Designing a minibinder against a haloacid dehalogenase

The site on this haloacid dehalogenase from Methermicoccus shengliensis poses a mixed chemical problem. Its helices present small alanines and larger nonpolar side chains alongside arginines and acids, so a binder must cover oily surface while accommodating charge. The structures and outcomes here are all computed predictions, with no measured affinity behind them.

Target sequence: MLERLEVMDEARERGLKLTREVVRLSSRAIRAAHTSHLDEAERMLARARKILDDIESTLSPHPMVYYAGFVHHAQQEYAEGCIFISLIKGERIPTPEELGVMDAAYLSGVADAVGELRRHILGLLAAGRIEHARTMLSVCEEIHHWLVQVDYPDAITMGLRRKTDVVAQLIDRTWSDVGAFMAARRIEEATKR

Starting binder, 63 residues: GEDELVELAMEVIGHIIATALDDSKEYKAARKELMRILGRQLARLPSLGRRVKAEAKRRFPNQ

In silico complex, binder last:
């Protein structure tokens, strides 16, 4: 009994160290993507994927530890990074199976990626790229429409309903931002003649 | 007409005021660009600029 608990505790400590690195790499990949360093961002997420594989093999004998919550959080950050990069590249969103993450972590990652996409849209507006900003905003709306259809209890989705409501609020604010730029452009067009 | 342009300018100014406390780097950059675009157009048409200033003071007293 005590030797089994010792092995579990050692696996837990290793799992905590590894998940912190996944979160660090995923957060840094998102920041690199915001500054258009997509190759660097993808390399960081590739490293994070290898660490997630190590976590899965380390903790597979210990399901109580694997499902304690900290692996879910790391998978959520990883999924957010991967999804955000796919969205700004104009590619299709990867599936939970392609990312190798739990469904609840995936769903939360999708929702959080909209927050990152809003930041990207604001950068497009600041650069005068209003049409591109509108295209990205319509992608956010499609994501929200899909998230609303995921109608299961929070115990299963781990708090998705609140995140879906935040996504709706972010979309409304972003429409106000885009609308203001469109209004300013209409004034410019009219004052030219 | 010019009344429509005043309404569009109120939409822009109202948005700038409503978002003034948002401190994110991206948001500050976007808001600065928006103010620059509007200011340039109003400087080109002083009579419109005067109408916009008067209406903005009426709708948004204190800023």
């Amino acid at each position: 009994m005590l030797e089994r608990l010792e092995v579990m505790d050692e696996a837990r400590e290793r799992g905590l160290k590894l998940t912190r690195e996944v979160v660090r790499l995923s957060s840094r990949a998102i920041r690199a993507a915001h500054t258009s360093h997509l190759d660097e961002a993808e390399r960081m997420l590739a490293r994070a994927r290898k660490i997630l594989d190590d976590i899965e093999s380390t903790l597979s004998p210990h399901p109580m530890v694997y499902y304690a919550g900290f692996v879910h959080h790391a998978q959520q950050e990883y999924a957010e990074g991967c999804i955000f990069i796919s969205l700004i590249k104009g590619e299709r969103i990867p599936t939970p199976e392609e990312l190798g993450v739990m469904d609840a972590a995936y769903l939360s990652g999708v929702a959080d990626a909209v927050g990152e996409l809003r930041r990207h849209i604001l950068g497009l507006l600041a650069a005068g790229r209003i049409e591109h900003a509108r295209t990205m905003l319509s992608v956010c709306e499609e994501i929200h429409h899909w998230l609303v259809q995921v109608d299961y209890p929070d115990a299963i989705t781990m708090g998705l309903r609140r995140k879906t409501d935040v996504v709706a609020q972010l979309i409304d604010r972003t429409w106000s931002d885009v609308g203001a730029f469109m209004a300013a452009r209409r004034i410019e067009e009219a004052t030219k003649r | 007409g010019e009344d429509e342009l005043v309404e569009l300018a109120m939409e822009v100014i109202g948005h700038i005021i409503a978002t003034a406390l948002d401190d994110s780097k991206e948001y500050k950059a976007a808001r600065k660009e928006l103010m620059r675009i509007l200011g340039r157009q109003l400087a080109r048409l002083p009579s419109l600029g005067r109408r916009v200033k008067a209406e903005a003071k009426r709708r948004f007293p204190n800023q």

Each round alters the template, meaning the best design so far, and is compared with it. Changed residues always belong to the binder, which meets the target mainly through helices 1 and 2.

Round 1. Glu4 in helix 1 forms a salt bridge with target Arg186, and Leu34 in helix 2 rests against target Ala180 and Phe181. What do p.Glu4Asn and p.Leu34Lys do together?

Result: The variant ranks far worse, with no reliable placement on the target. Removing a charge pair or putting lysine against nonpolar surface could each be responsible.

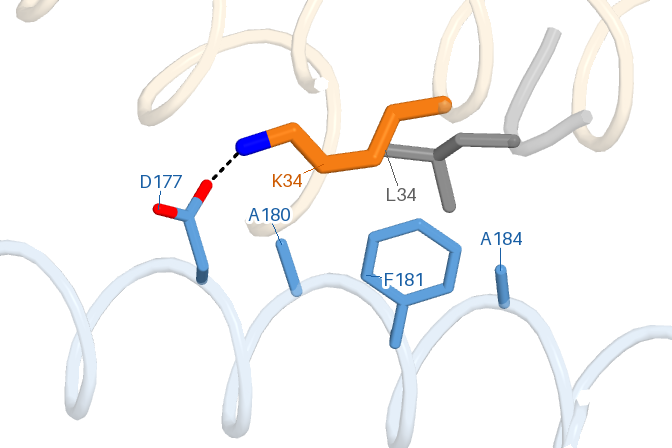
The p.Leu34Lys change near target Ala180 and Phe181, with the old side chain gray, the new one orange and target residues blue. The close-ups each come from a single predicted structure, whose polar contacts are dashed; only those that persist from model to model count as bonds in the text.

Round 2. Ala9 in helix 1 only grazes target Ile187. How does p.Ala9Asp fare?

Result: It is predicted to bind much more weakly, and its position is uncertain. A carboxylate beside isoleucine probably loses water without gaining a partner.

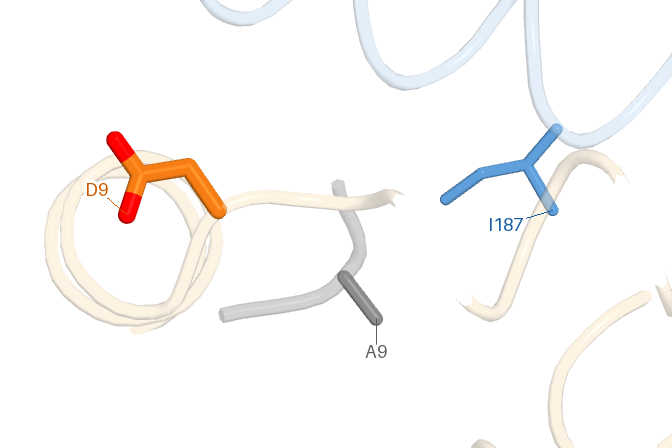
The p.Ala9Asp variant laid onto the template's pose, near target Ile187.

Round 3. Glu33 in helix 2 lies against target Ala126 and Phe181. What follows from reversing its charge with p.Glu33Arg?

Result: The ranking hardly moves, and the template stays. Arginine keeps both contacts and adds target Gly128, suggesting that the side chain's carbon stem matters more than its charge.

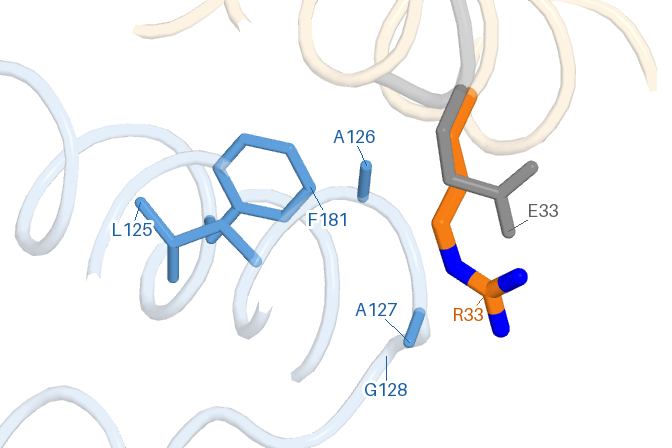
The p.Glu33Arg change with target Ala126, Gly128 and Phe181.

Round 4. Ala30 in helix 2 touches target Phe181. What is the effect of p.Ala30Arg?

Result: It underperforms badly in silico, yielding no trustworthy complex. The likely difficulty is burying a long, charged side chain in largely nonpolar surroundings.

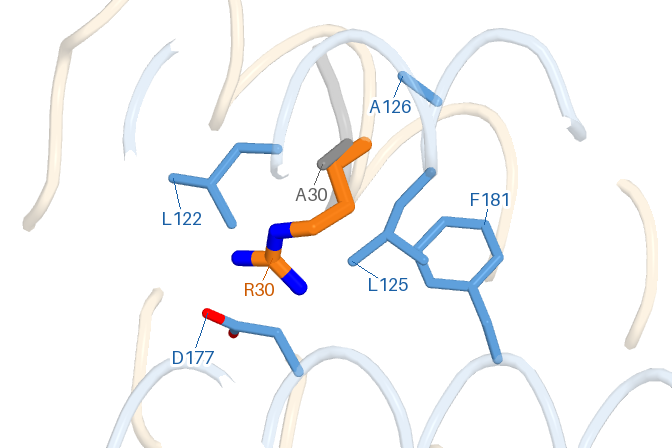
The p.Ala30Arg change near target Leu122, Leu125 and Phe181.

Round 5. Val12 in helix 1 sits against target Ala183 and Ala184. How does p.Val12Thr compare?

Result: Predicted binding is weaker. Threonine merely brushes those alanines and target Ala180. It has valine's shape, but its hydroxyl presumably suits a surface of methyl groups poorly.

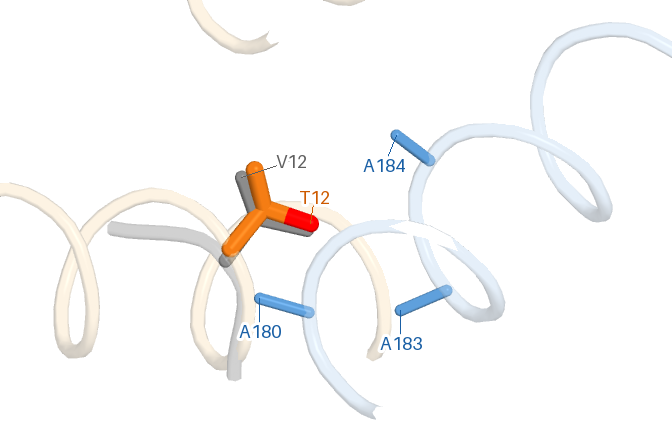
The p.Val12Thr change with target Ala180, Ala183 and Ala184.

Round 6. Val12 meets those same alanines, while Leu45, in the loop after helix 2, touches target Thr191. What comes of p.Val12Ile with p.Leu45Val?

Result: The pair ranks better and enters the template. Both residues keep their partners, while binder Glu11 loosens against target Ala183. Isoleucine may fill the space over the alanines more fully, but neither change can be credited alone.

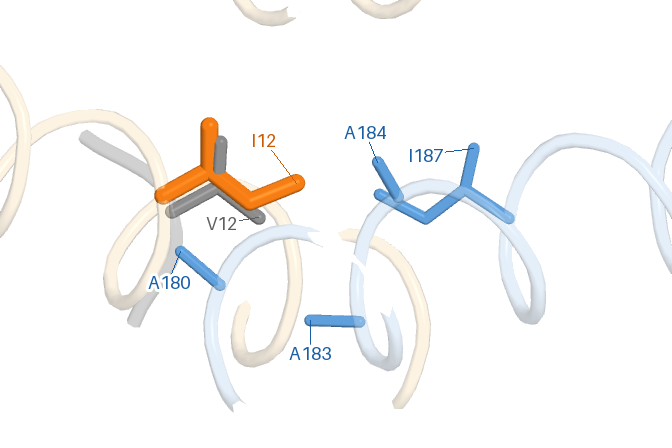
The p.Val12Ile change with target Ala183, Ala184 and Ile187.

Round 7. In helix 1, Leu5 contacts target Ile187 and Ala190, and Ala9 skims Ile187. How do p.Leu5Phe and p.Ala9Val perform?

Result: This design is inferior by the score. Phenylalanine trades Ala190 for target Thr191, and valine settles against Ile187. Elsewhere, binder Ile37 reaches target Glu188, but binder Tyr27 loses its hydrogen bond to target Asp177. The combined bulk may shift the binder.

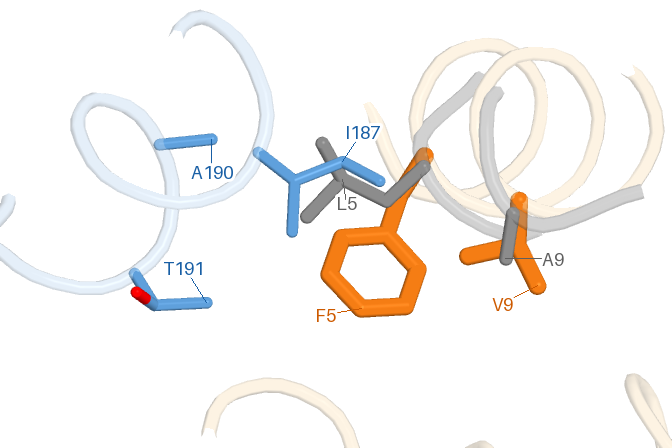
The p.Leu5Phe and p.Ala9Val changes with target Ile187, Ala190 and Thr191.

Round 8. Arg40 in helix 2 forms a salt bridge with target Glu188. What happens with p.Arg40His?

Result: The change is predicted to be harmless, though it is not kept. Histidine makes no lasting target contact, so the bridge seems to contribute little, perhaps because water competes for both charges.

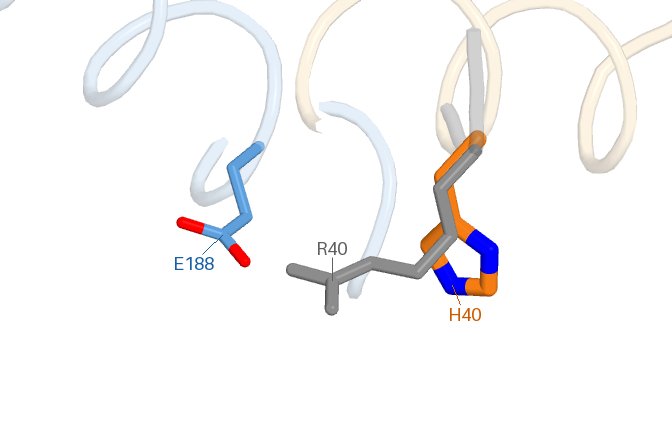
The p.Arg40His change near target Glu188.

Round 9. Leu5 still lies against target Ile187 and Ala190. What does p.Leu5Asn do?

Result: It ranks about level, leaving the template in place. Asparagine retains only Ile187, and binder Tyr27 again loses its hydrogen bond to target Asp177. Position 5 appears to tolerate polarity, and losing that bond is unlikely to explain round 7 by itself.

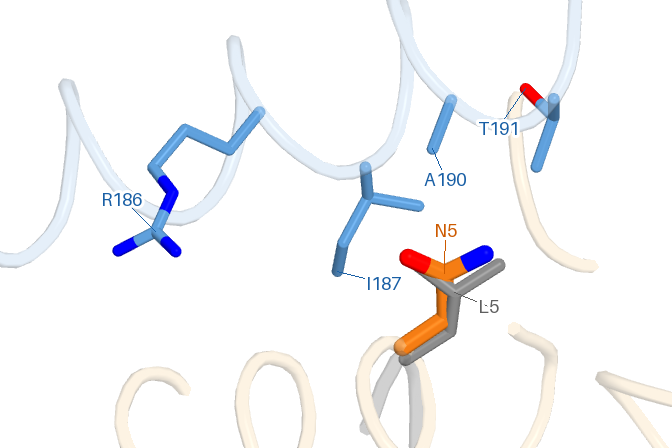
The p.Leu5Asn change with target Ile187 and Ala190.

Round 10. Glu33 spans target Ala126 and Phe181. How does the shorter acid of p.Glu33Asp fare?

Result: It ranks worse. Aspartate loses Phe181 and scarcely reaches Ala126. With the charge unchanged, the likely causes are shorter reach and aspartate's lower preference for helices.

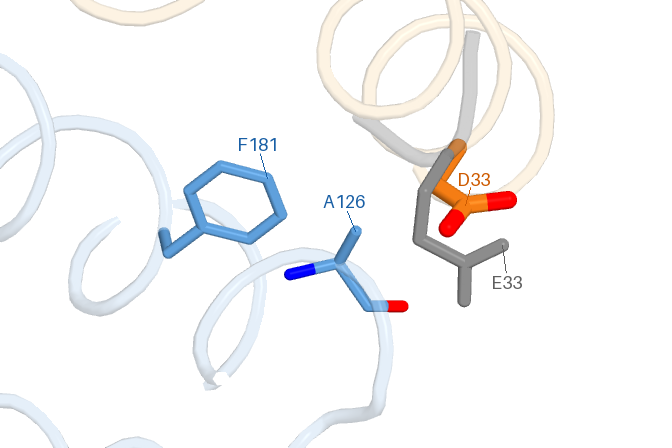
The p.Glu33Asp change with target Ala126 and Phe181.

Round 11. In helix 2, Tyr27 lies against target Leu122 and Asp177, hydrogen bonding to the latter, and Leu34 covers target Ala180 and Phe181. What follows from p.Tyr27Val with p.Leu34Asp?

Result: Predicted binding is far weaker, and no dependable pose emerges. Valine lacks tyrosine's reach and hydroxyl, while aspartate brings charge to a nonpolar patch. Either could account for the drop.

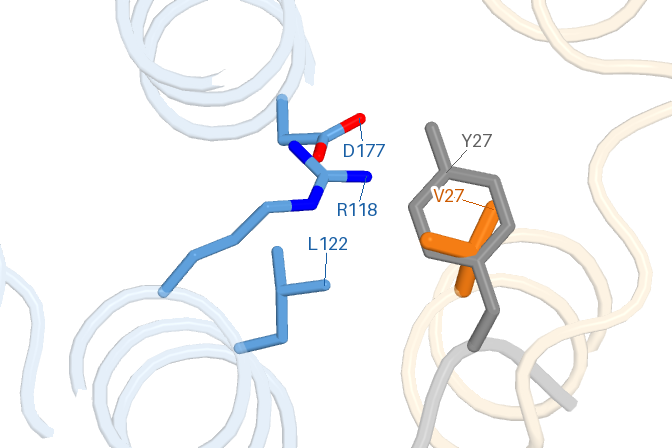
The p.Tyr27Val change near target Arg118, Leu122 and Asp177.

Round 12. Leu34 contacts target Ala180 and Phe181. What does p.Leu34Ala do on its own?

Result: It is predicted to be very harmful, leaving the binder without a convincing position. Since alanine adds no charge, the loss of leucine's nonpolar bulk seems sufficient. That loss may also underlie rounds 1 and 11.

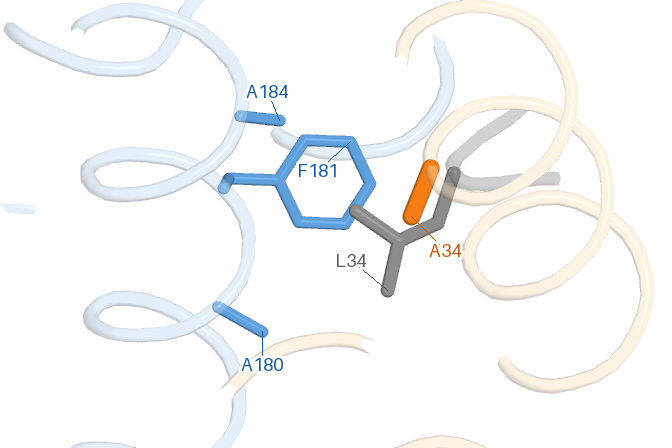
The p.Leu34Ala change near target Ala180, Phe181 and Ala184.

Round 13. Glu33 touches target Ala126 and Phe181. How does an aromatic ring compare, in p.Glu33Phe?

Result: The variant underperforms in silico. The ring keeps Phe181 but loses Ala126. Binder Ile37 and Gln41 gain packing against target Glu188 and Thr191 respectively, while binder His15 loses packing against target Ser176. Taken with arginine and aspartate, this suggests a need for a long, flexible side chain.

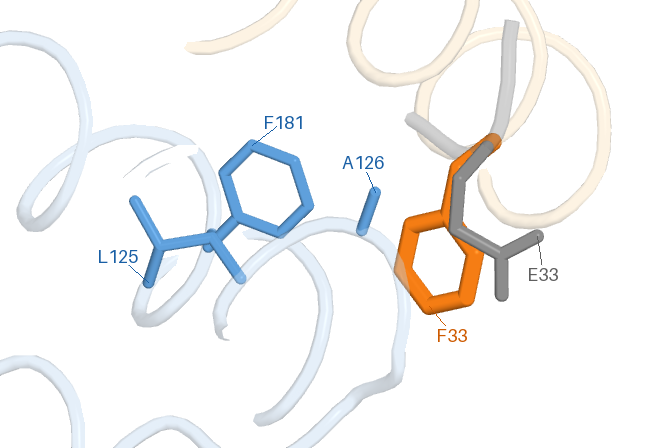
The p.Glu33Phe change with target Ala126 and Phe181.

Round 14. Glu11 in helix 1 lightly touches target Gly179 and Ala183. What is the effect of p.Glu11Gln?

Result: Predicted binding is essentially unchanged, and glutamate stays. Glutamine hydrogen bonds to the backbone of Gly179, while binder Glu33 slips off target Phe181. The two may offset each other, or the new bond may simply replace one to water.

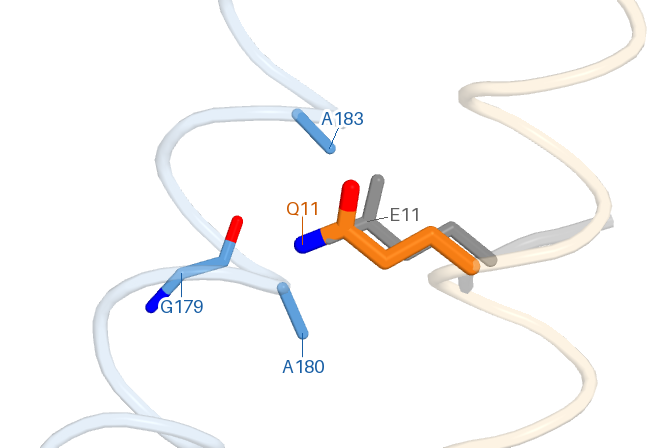
The p.Glu11Gln change with target Gly179 and Ala183.

Round 15. Gln41 in helix 2 leans on target Ile187 and Glu188 and hydrogen bonds to target Thr191. How does p.Gln41Ala fare?

Result: It outperforms the template in silico and replaces it. Alanine gives up the hydrogen bond but still touches Ile187 and Glu188. Binder Ile37 gains target Phe181 and Glu188, and binder Asp22 regains its starting salt bridge with target Arg173. A small, helix-favoring residue may let the binder sit closer.

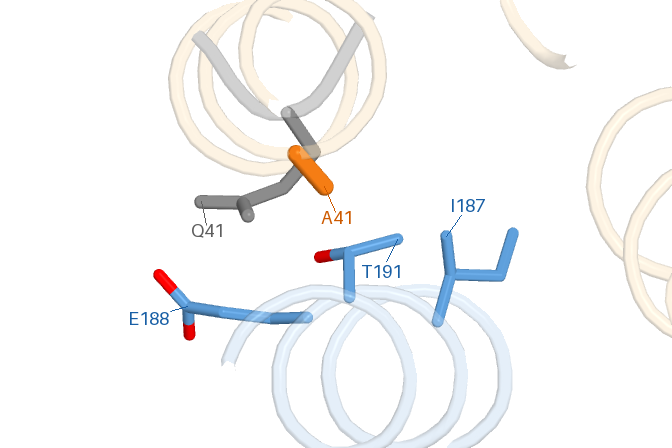
The p.Gln41Ala change with target Ile187, Glu188 and Thr191.

Round 16. Ala30 rests against target Phe181. What comes of p.Ala30Leu?

Result: The variant is predicted to bind more tightly and becomes the template. Leucine contacts target Leu122, Leu125, Ala126, Asp177 and Phe181, and binder Tyr27 gains a hydrogen bond to target Arg118. Some packing is lost from binder Glu26, Ile37 and Ala41. Leucine appears to fill a mostly nonpolar hollow, so arginine's trouble was probably charge or length rather than any added bulk.

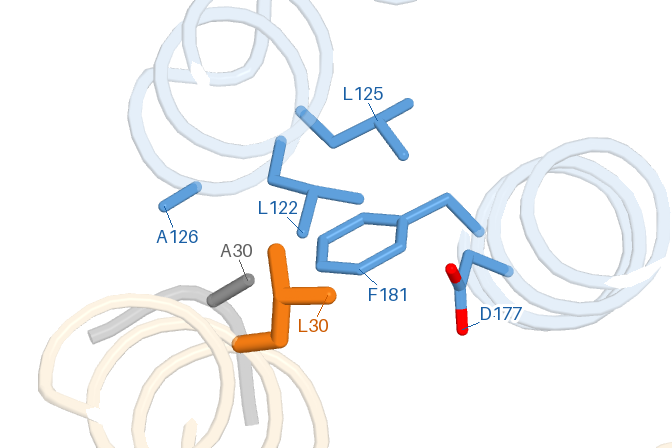
The p.Ala30Leu change with target Leu122, Leu125, Ala126, Asp177 and Phe181.

Round 17. Tyr27 now hydrogen bonds to target Arg118 and Asp177 and lies against target Leu122 and Asp177. What does p.Tyr27Leu do?

Result: It ranks worse and is not kept. Leucine holds only Leu122, suggesting that tyrosine's ring and hydroxyl serve this mixed surface better than a purely nonpolar side chain.

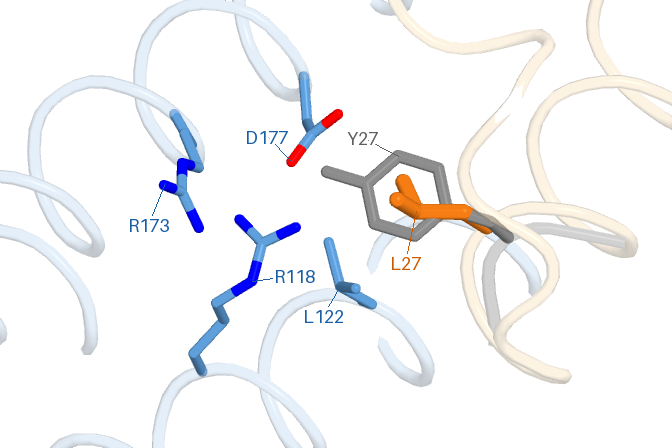
The p.Tyr27Leu change with target Arg118, Leu122 and Asp177.

The best design comes from round 16 and carries p.Val12Ile, p.Ala30Leu, p.Gln41Ala and p.Leu45Val. It ranks far better than the start, with a confidently predicted interface.

Final binder: GEDELVELAMEIIGHIIATALDDSKEYKALRKELMRILGRALARVPSLGRRVKAEAKRRFPNQ

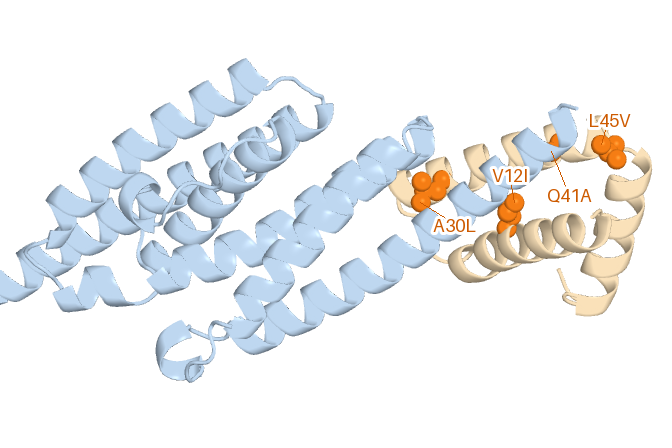
The final complex, with the target pale blue, the binder pale orange and side chains that differ from the start as orange spheres.

The predictions favor a nonpolar center, with binder Leu30 and Leu34 around target Phe181 and binder Ile12 over target Ala183 and Ala184. They also favor tyrosine at binder position 27, facing target Arg118 and Asp177, a long, flexible side chain at 33, and alanine at 41. Binder Leu8, His15, Asp22, Glu26 and Ile37 contribute contacts but are untested, while positions 5, 11 and 40 each tolerate a substitution.

The predictions argue against aspartate at binder position 9, threonine at 12, arginine at 30, a short acid or rigid ring at 33, and above all the loss of nonpolar bulk at 34.